# Mutating a minibinder against a Streptomyces WXG100 protein

The target is a WXG100 family type VII secretion target from Streptomyces.

Target sequence: MLTFKDVVSADLKPLHEAMLKWEKLPGKMRKVKGDFDSRVKKPFGDSDWRGETAEAVKAQFKRAARELEFAAATAEYVHKSLSDVYRDLDDAKGRLEKCRGGDRRR

Starting binder sequence: MSLKKILEKMFKIIRRIIKNKHPSKSDSEEFVELLEEASDDDDDDDDDDGFVKIFAARVLARPILAIFGLSRSSSA

Co-folded model of the target and the binder:
Amino acid sequence: MLTFKDVVSADLKPLHEAMLKWEKLPGKMRKVKGDFDSRVKKPFGDSDWRGETAEAVKAQFKRAARELEFAAATAEYVHKSLSDVYRDLDDAKGRLEKCRGGDRRR
Amino acid sequence: MSLKKILEKMFKIIRRIIKNKHPSKSDSEEFVELLEEASDDDDDDDDDDGFVKIFAARVLARPILAIFGLSRSSSA
């Protein structure tokens, strides 16, 4: 629960650092998935490996690719959420500091 | 070990299993070593690369472990 005083005095550096770390994750996750698709799933699909074991392996590869994509999308959503919160708090803090700065003319 | 090197080794193990249609015992040993490396490597990596490295290793470990389990219980 945030008060006026909490917003004005808030240290946004930890939030900003978290936002920056999350900014890079979607791209890195998608890179891993792309590499997995091209270097694992494609060679598997091009192979002549068939049978019950091959079908189980195919399901595992499909699950892994889906987990990587979901992780990338989740990281993108988290980053956007953090960016929105950071921007809103930073804007609010700046506006309140301008009011305090103007009132301090004495 | 960097994220790129971890991934190269994991993909190499998997491609070798695909070529042979069966995991070998050396594949198992190499995979375990790679997981230990990915979990304990704190040298020269950025925090973002470290998280991605650990996460990718864990997500990719699941299909590899399943393949090892299938080779023990399946004769197909």
């Amino acid at each position: 629960m945030l008060t006026f005083k909490d917003v004005v005095s808030a240290d946004l550096k930890p939030l900003h650092e978290a936002m920056l770390k999350w900014e890079k994750l979607p791209g890195k996750m998608r890179k891993v998935k792309g590499d997995f698709d091209s270097r694992v799933k494609k060679p598997f699909g091009d192979s002549d490996w068939r049978g019950e074991t091959a079908e189980a392996v195919k399901a595992q590869f499909k699950r892994a690719a889906r987990e990587l994509e979901f992780a990338a999308a989740t990281a993108e959503y988290v980053h956007k959420s953090l960016s929105d919160v950071y921007r809103d708090l930073d804007d609010a803090k700046g506006r309140l500091e301008k009011c305090r700065g103007g009132d301090r003319r004495r | 070990m960097s994220l790129k090197k971890i991934l190269e080794k994991m993909f190499k193990i998997i491609r070798r299993i695909i070529k042979n249609k069966h995991p070998s015992k050396s594949d198992s040993e190499e995979f375990v070593e790679l997981l230990e490396e990915a979990s304990d490597d704190d040298d020269d990596d950025d925090d973002d690369d470290g998280f991605v490295k650990i996460f990718a290793a864990r997500v990719l470990a699941r299909p590899i472990l399943a393949i090892f389990g299938l080779s023990r219980s399946s004769s197909a």

All structures and binding outcomes here are computed predictions, not measurements.

1. How does the binder mutant Arg15Lys/Phe55Met/Ala56Leu compare with the starting design? It ranks lower, so the start remains the running best. Lys15 keeps a positive charge beside target Arg39 but no longer packs against it. Met55 holds target Met29 and loses Ala71, while Leu56, despite its size, still only grazes target Val32. The binder's Arg62 also loses its salt bridge to target Glu67.

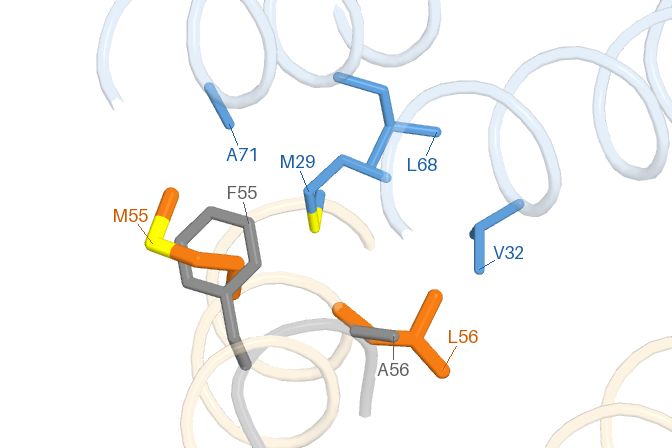
Phe55Met and Ala56Leu near target Met29, Val32 and Ala71, with old side chains gray, new ones orange and target residues blue. In every panel, a dashed line is a polar contact in that particular model; a bond that most other predictions lack is treated as absent in the text.

2. What happens with Phe11Val/Ile14Leu/Ile18Tyr in the binder's first helix? This mutant is expected to be a much weaker binder. It has no reliable placement on the target. The original residues cover target Phe36, Val40, Phe44 and Phe61, so shrinking one and reshaping the others plausibly spoils a close hydrophobic fit.

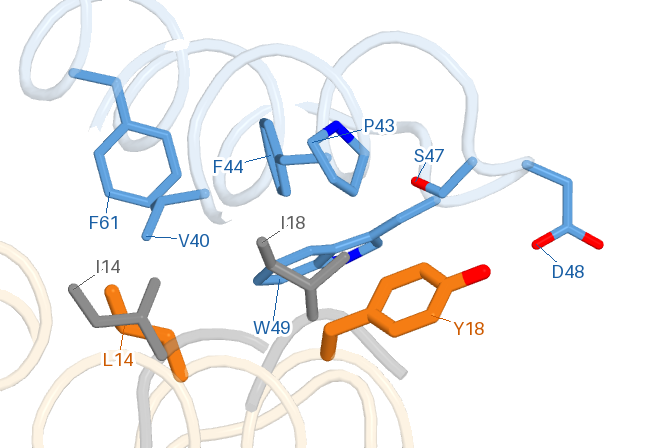
Ile18Tyr and Ile14Leu with target Val40, Phe44 and Phe61.

3. Where does Arg15Tyr/Val59Trp/Leu70Phe rank? Far lower, with no dependable model of the complex. In the binder's third helix, Val59 fits against target Ala64, Glu67 and Leu68, and Leu70 against Ala56. Large rings may crowd these sites, although the simultaneous change beside target Arg39 could also contribute.

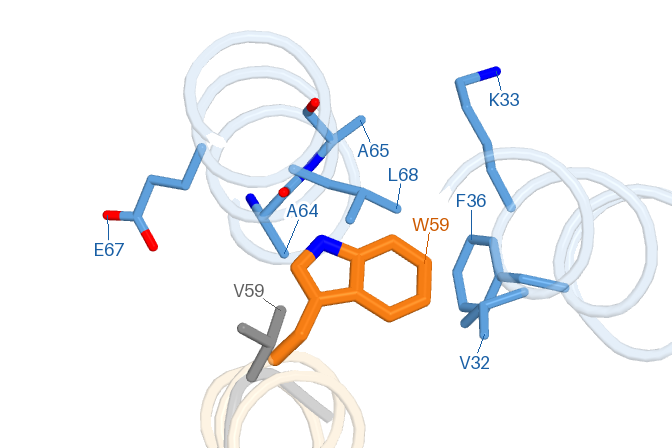
Val59Trp with target Ala64, Glu67 and Leu68.

4. Does Asp48Ser/Leu70Ile make a difference? It ranks about level with the running best and is not kept. The binder's loop residue 48 trades contact with target Lys21 for contact with Leu25 and a hydrogen bond to Lys28. Ile70 touches target Thr53 as well as Ala56. These new contacts bring no clear net benefit.

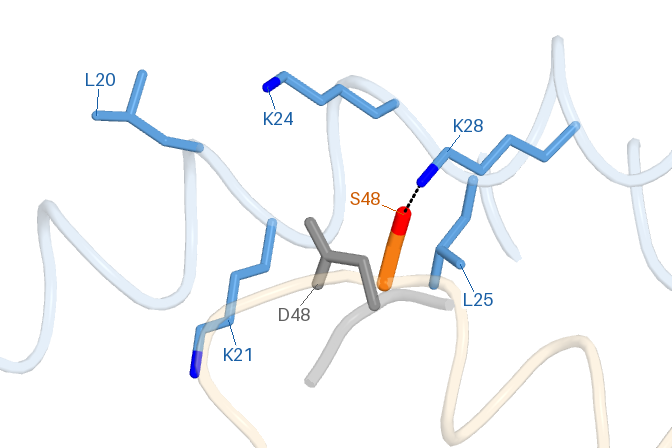
Asp48Ser with target Lys21, Leu25 and Lys28.

5. And Leu70Ile/Arg72Lys? Predicted binding is essentially unchanged, and the start stays. Here Ile70 only brushes target Ala56, and neither Arg nor Lys at binder position 72 makes lasting contact with the target. Both conservative swaps appear to be tolerated.

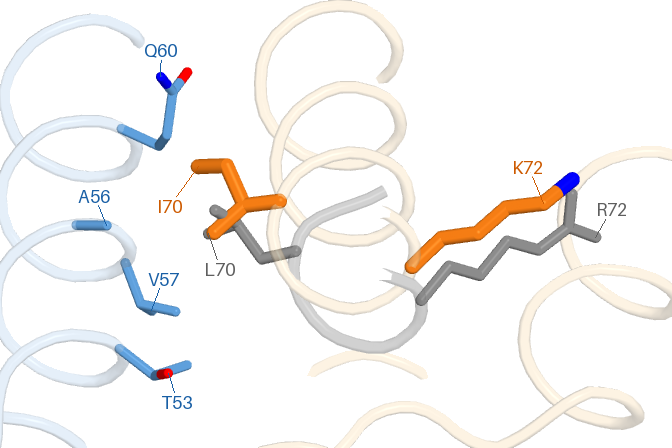
Leu70Ile and Arg72Lys with target Thr53, Ala56 and Val57.

6. What does Phe11Trp/Lys21Trp do? It is predicted to diminish binding sharply, leaving the binder's position uncertain. Phe11 lies against target Asp35, Phe36, Arg39 and Val40, where a double ring may be too large. Trp21, meanwhile, cannot replace the salt bridge from the binder's Lys21 to target Asp48. Either could be responsible.

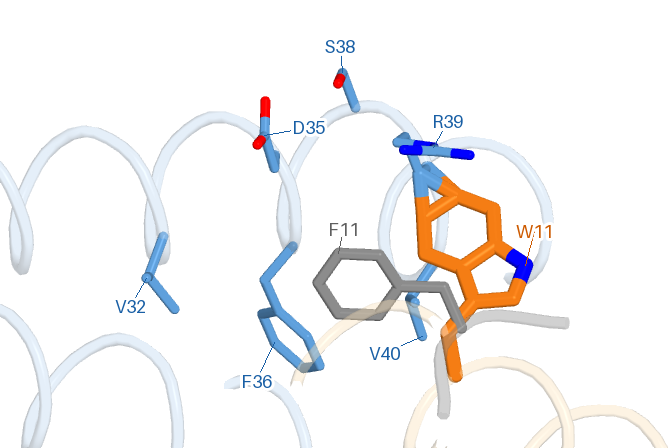
Phe11Trp with target Asp35, Phe36, Arg39 and Val40.

7. How does Phe11Leu/Asp49Asn/Phe51Ile fare? A much weaker binder is expected, and no trustworthy pose emerges. The mutations remove one ring beside target Phe36, another on target Met29, and the charge that pairs with target Lys28. Leu and Ile remain hydrophobic but may not cover these surfaces as well as Phe.

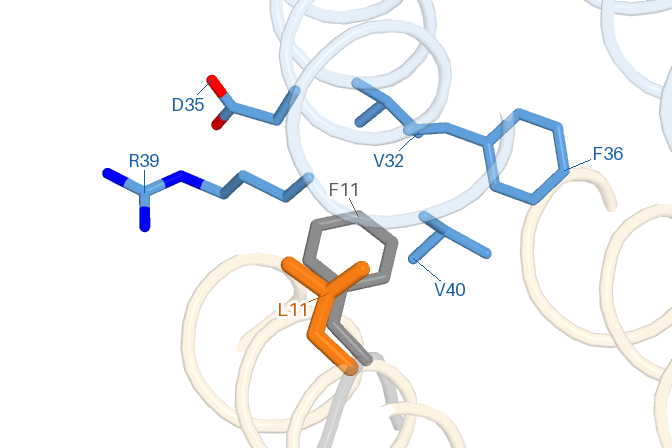
Phe11Leu with target Asp35, Phe36, Arg39 and Val40.

8. What is the effect of Val52Tyr/Leu60Trp? The mutant ranks far lower and finds no convincing docked position. Val52 rests on target Lys28 and Met29, and Leu60 on target Phe36. Bulky aromatics at these positions could hold the binder's third helix away from the target.

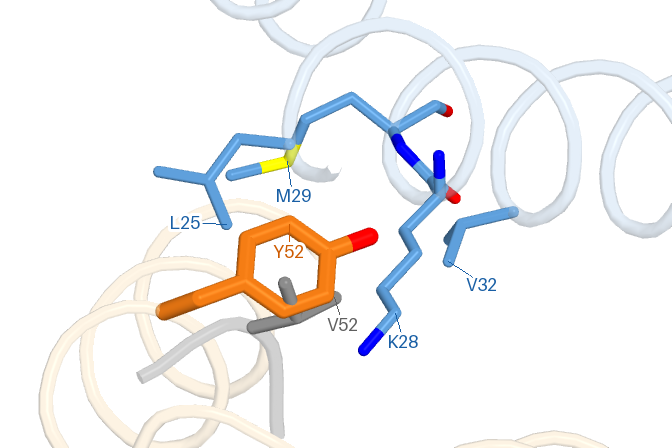
Val52Tyr, laid onto the earlier design's pose, with target Leu25, Lys28 and Met29.

9. How does Leu7Tyr/Lys21Arg/Val59Ile compare? It is predicted to diminish binding greatly. Tyr7 keeps target Val32 and adds a hydrogen bond to Asp35, and Arg21 preserves the salt bridge to target Asp48. However, Ile59 loses target Ala64, the binder's Phe11 and Arg15 stop packing against target Arg39, and its Phe51 leaves target Met29. The lost packing may outweigh the polar gain, though the contacts hardly explain so large a drop.

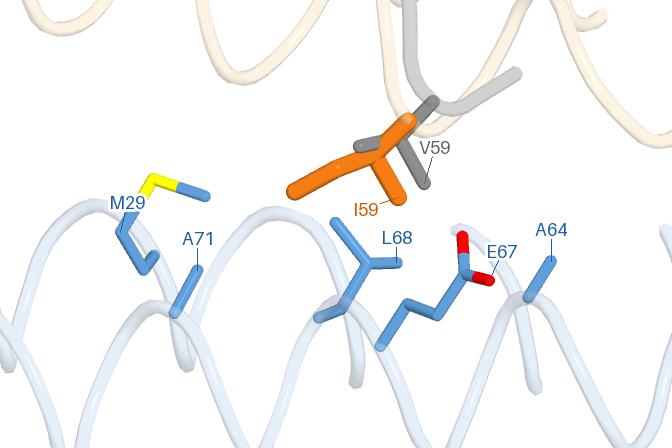
Val59Ile with target Ala64, Glu67 and Leu68.

10. What follows from Phe55Glu/Ala66Gly/Leu70Ile? This mutant is expected to be a stronger binder and becomes the running best, carrying all three mutations forward. Glu55 keeps target Met29 but loses Ala71, Gly66 gives up target Gln60, and Ile70 spreads across target Thr53, Ala56 and Val57. The binder's Phe51 shifts from target Met29 to Trp22, and its Leu60 gains target Leu68, suggesting that the helix settles differently. Ile70 brought no gain in mutants 4 and 5, so it probably does not act alone.

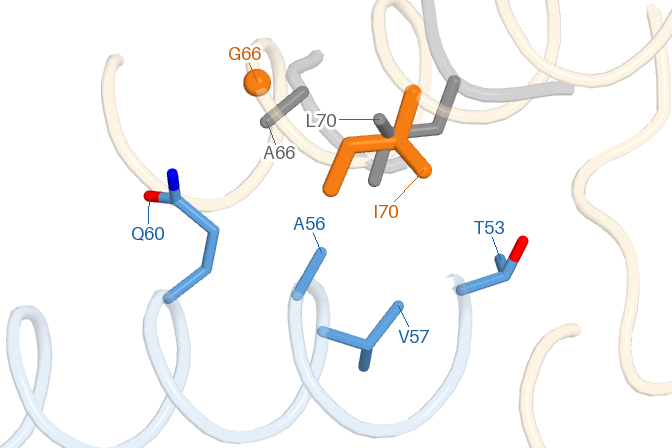
Leu70Ile and Ala66Gly with target Thr53, Ala56, Val57 and Gln60.

11. Where does Ile18Leu/Ile67Val stand against the new running best? It ranks far lower. Leu18 retains target Phe44 and Phe61 and adds Trp49, but the shorter Val67 exchanges target Phe61 for Ala56. The binder's Ile14, Ile17 and Lys21 also lose packing on target Val40, Trp49 and Asp48, respectively. This hydrophobic patch seems sensitive to exact side-chain shape.

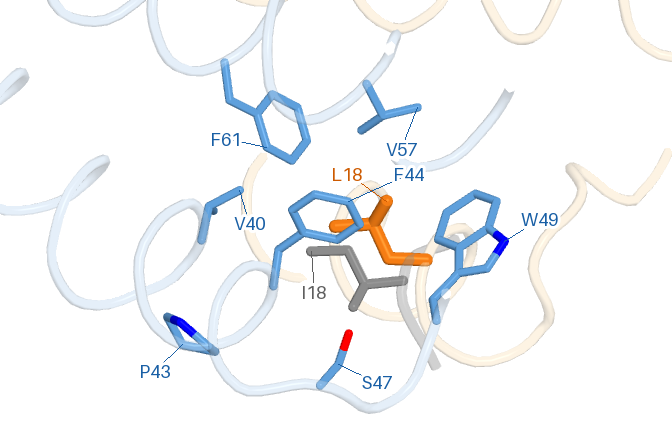
Ile18Leu with target Phe44, Trp49 and Phe61.

12. What about Phe11Tyr/Arg15Glu? A weaker binder is expected. Tyr11 keeps the same target neighbors as Phe. Glu15 removes a like charge from beside target Arg39 but forms no steady contact of its own. The cost may lie elsewhere, as the binder's Ile18, Pro63 and Ile70 lose target Phe61, Arg63 and Thr53, respectively.

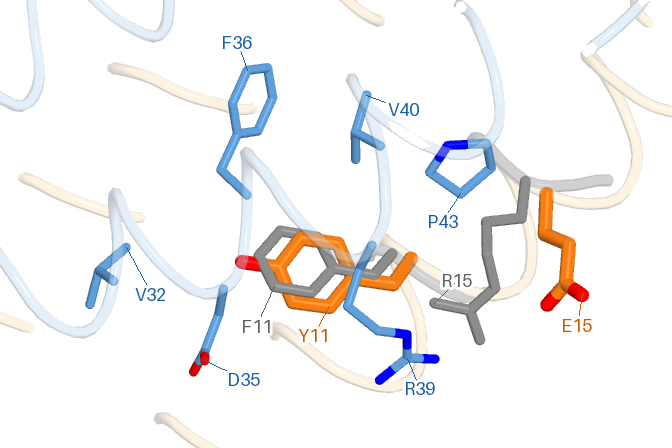
Phe11Tyr and Arg15Glu with target Phe36, Arg39 and Val40.

13. Does Glu8Asp/Leu60Gln change the picture? It is predicted to diminish binding severely, and no arrangement is modelled with confidence. Glu8 has only glancing contact with target Arg39 in the running best, whereas Leu60 packs against target Phe36 and Leu68. A polar amide between those hydrophobic residues is the likelier problem.

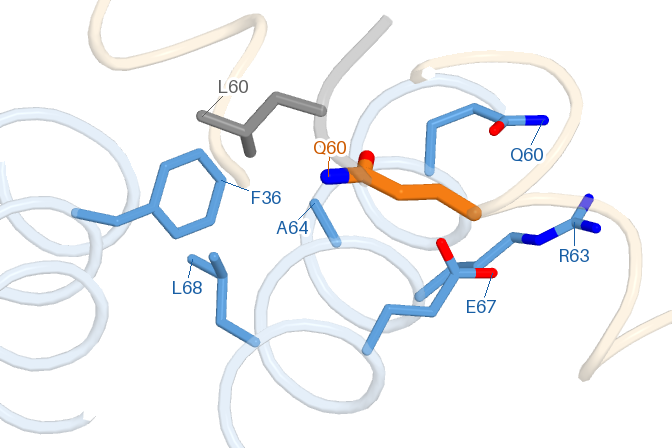
Leu60Gln, laid onto the earlier design's pose, with target Phe36 and Leu68.

14. How does Leu7His/Lys21Glu perform? It ranks far lower, without a reliable bound structure. His7 puts a polar ring where Leu meets target Val32. Glu21 reverses the charge facing target Asp48, which could turn a salt bridge into repulsion.

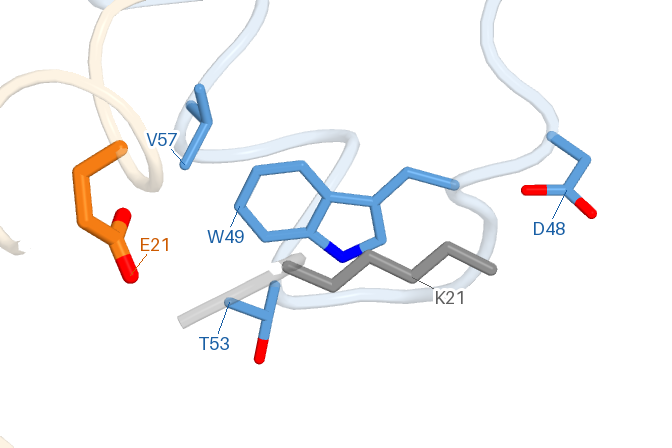
Lys21Glu, laid onto the earlier design's pose, with target Asp48 and Trp49.

15. What comes of Asp48Arg/Leu60Asp? The mutant is expected to be a far weaker binder, and its docking is unresolved. In the running best, the binder's Asp48 pairs with target Lys28, which Arg would tend to repel. Asp60 would bury a charge against target Phe36 and Leu68. Both are plausible causes.

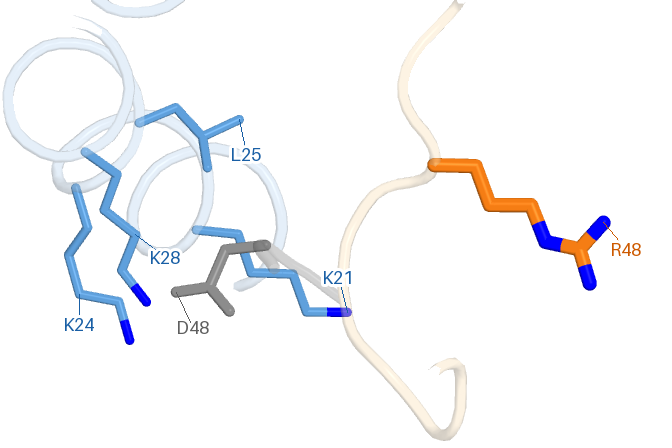
Asp48Arg, laid onto the earlier design's pose, with target Lys21, Lys24 and Lys28.

16. What is the outcome of Arg15Glu/Pro63Val? It is predicted to boost binding greatly, and both mutations enter the running best. Glu15 replaces a like-charge encounter with a salt bridge to target Arg39. Val63 packs against target Phe61, whereas Pro met Gln60, Arg63 and Ala64. Valine also restores a backbone NH, which may steady the helix. Since Glu15 formed no bridge in mutant 12, its benefit may depend on Val63.

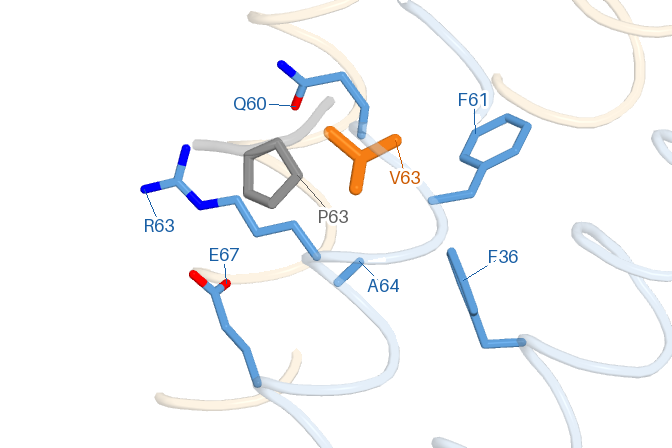
Pro63Val with target Gln60, Phe61, Arg63 and Ala64.

17. How does Phe11Tyr/Ser73Arg compare with this running best? It ranks about the same and is not carried forward. Tyr11 preserves the ring's packing and adds a hydrogen bond to the backbone of target Phe36. Binder position 73 makes no lasting contact as Ser or Arg. Tyrosine thus seems acceptable here, without a clear advantage.

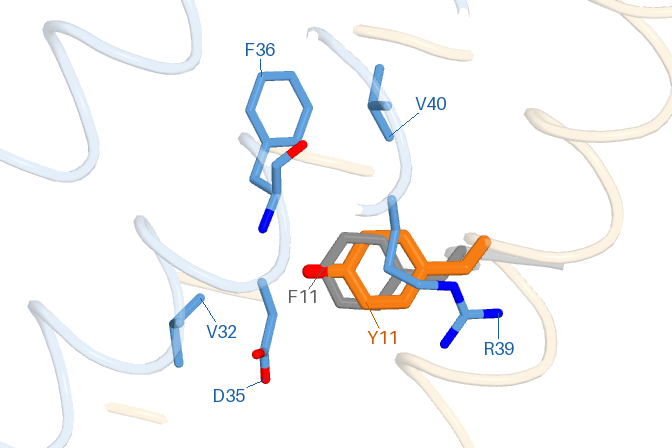
Phe11Tyr with target Asp35, Phe36, Arg39 and Val40.

18. What does Phe11Val/Lys21Trp give? An expected much weaker binder, with no credible pose. Val11 removes the ring that spans target Asp35, Phe36, Arg39 and Val40, and Trp21 removes the charge paired with target Asp48. Each appears only in low-ranking combinations, so their effects cannot be separated.

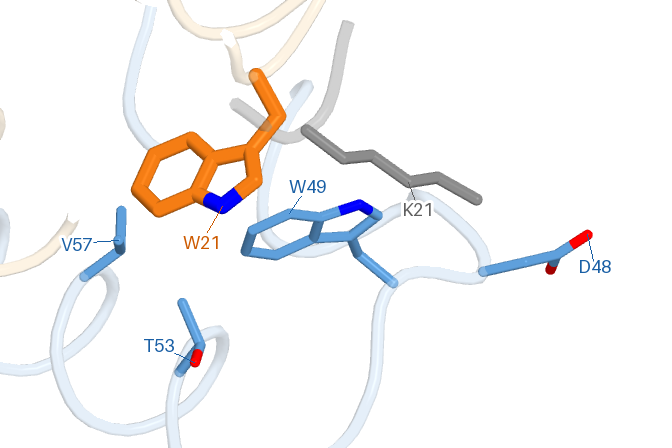
Lys21Trp with target Asp48 and Trp49.

The best design overall is mutant 16, which carries Arg15Glu/Phe55Glu/Pro63Val/Ala66Gly/Leu70Ile. It ranks far higher than the start, and its interface is predicted with confidence.

Final binder sequence: MSLKKILEKMFKIIERIIKNKHPSKSDSEEFVELLEEASDDDDDDDDDDGFVKIEAARVLARVILGIFGISRSSSA

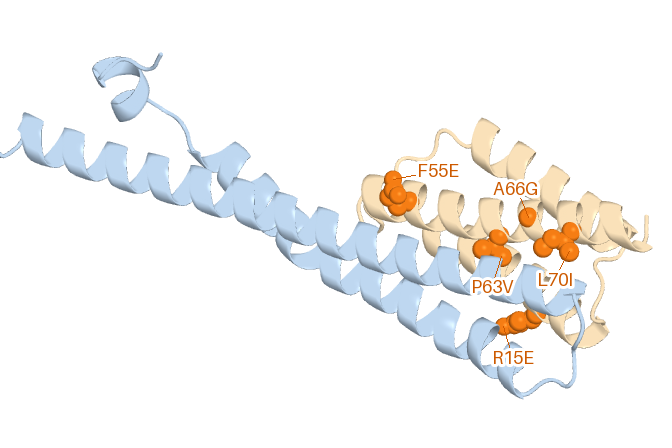
The final complex, with the target pale blue, the binder pale orange and side chains that differ from the start as orange spheres.

The predictions favor two binder helices with closely fitting hydrophobic faces. The first wants Phe or Tyr at position 11 against target Phe36 and Val40, and Ile14 and Ile18 over target Val40, Phe44 and Phe61. The third helix works best with compact aliphatic residues: Val52 on target Met29, Val59 on Leu68, Leu60 on Phe36, Val63 and Ile67 on Phe61, and Ile70 on Ala56 and Val57. Around this core, the favored charges are binder Glu8 and Glu15 facing target Arg39, and binder Lys21 facing target Asp48.

Because every mutant combines changes, these preferences are inferences. The predictions argue against bulky rings at binder positions 52, 59 and 60, polar residues at 60, Val, Leu or Trp at 11, and charge reversals facing target Asp48 or Lys28.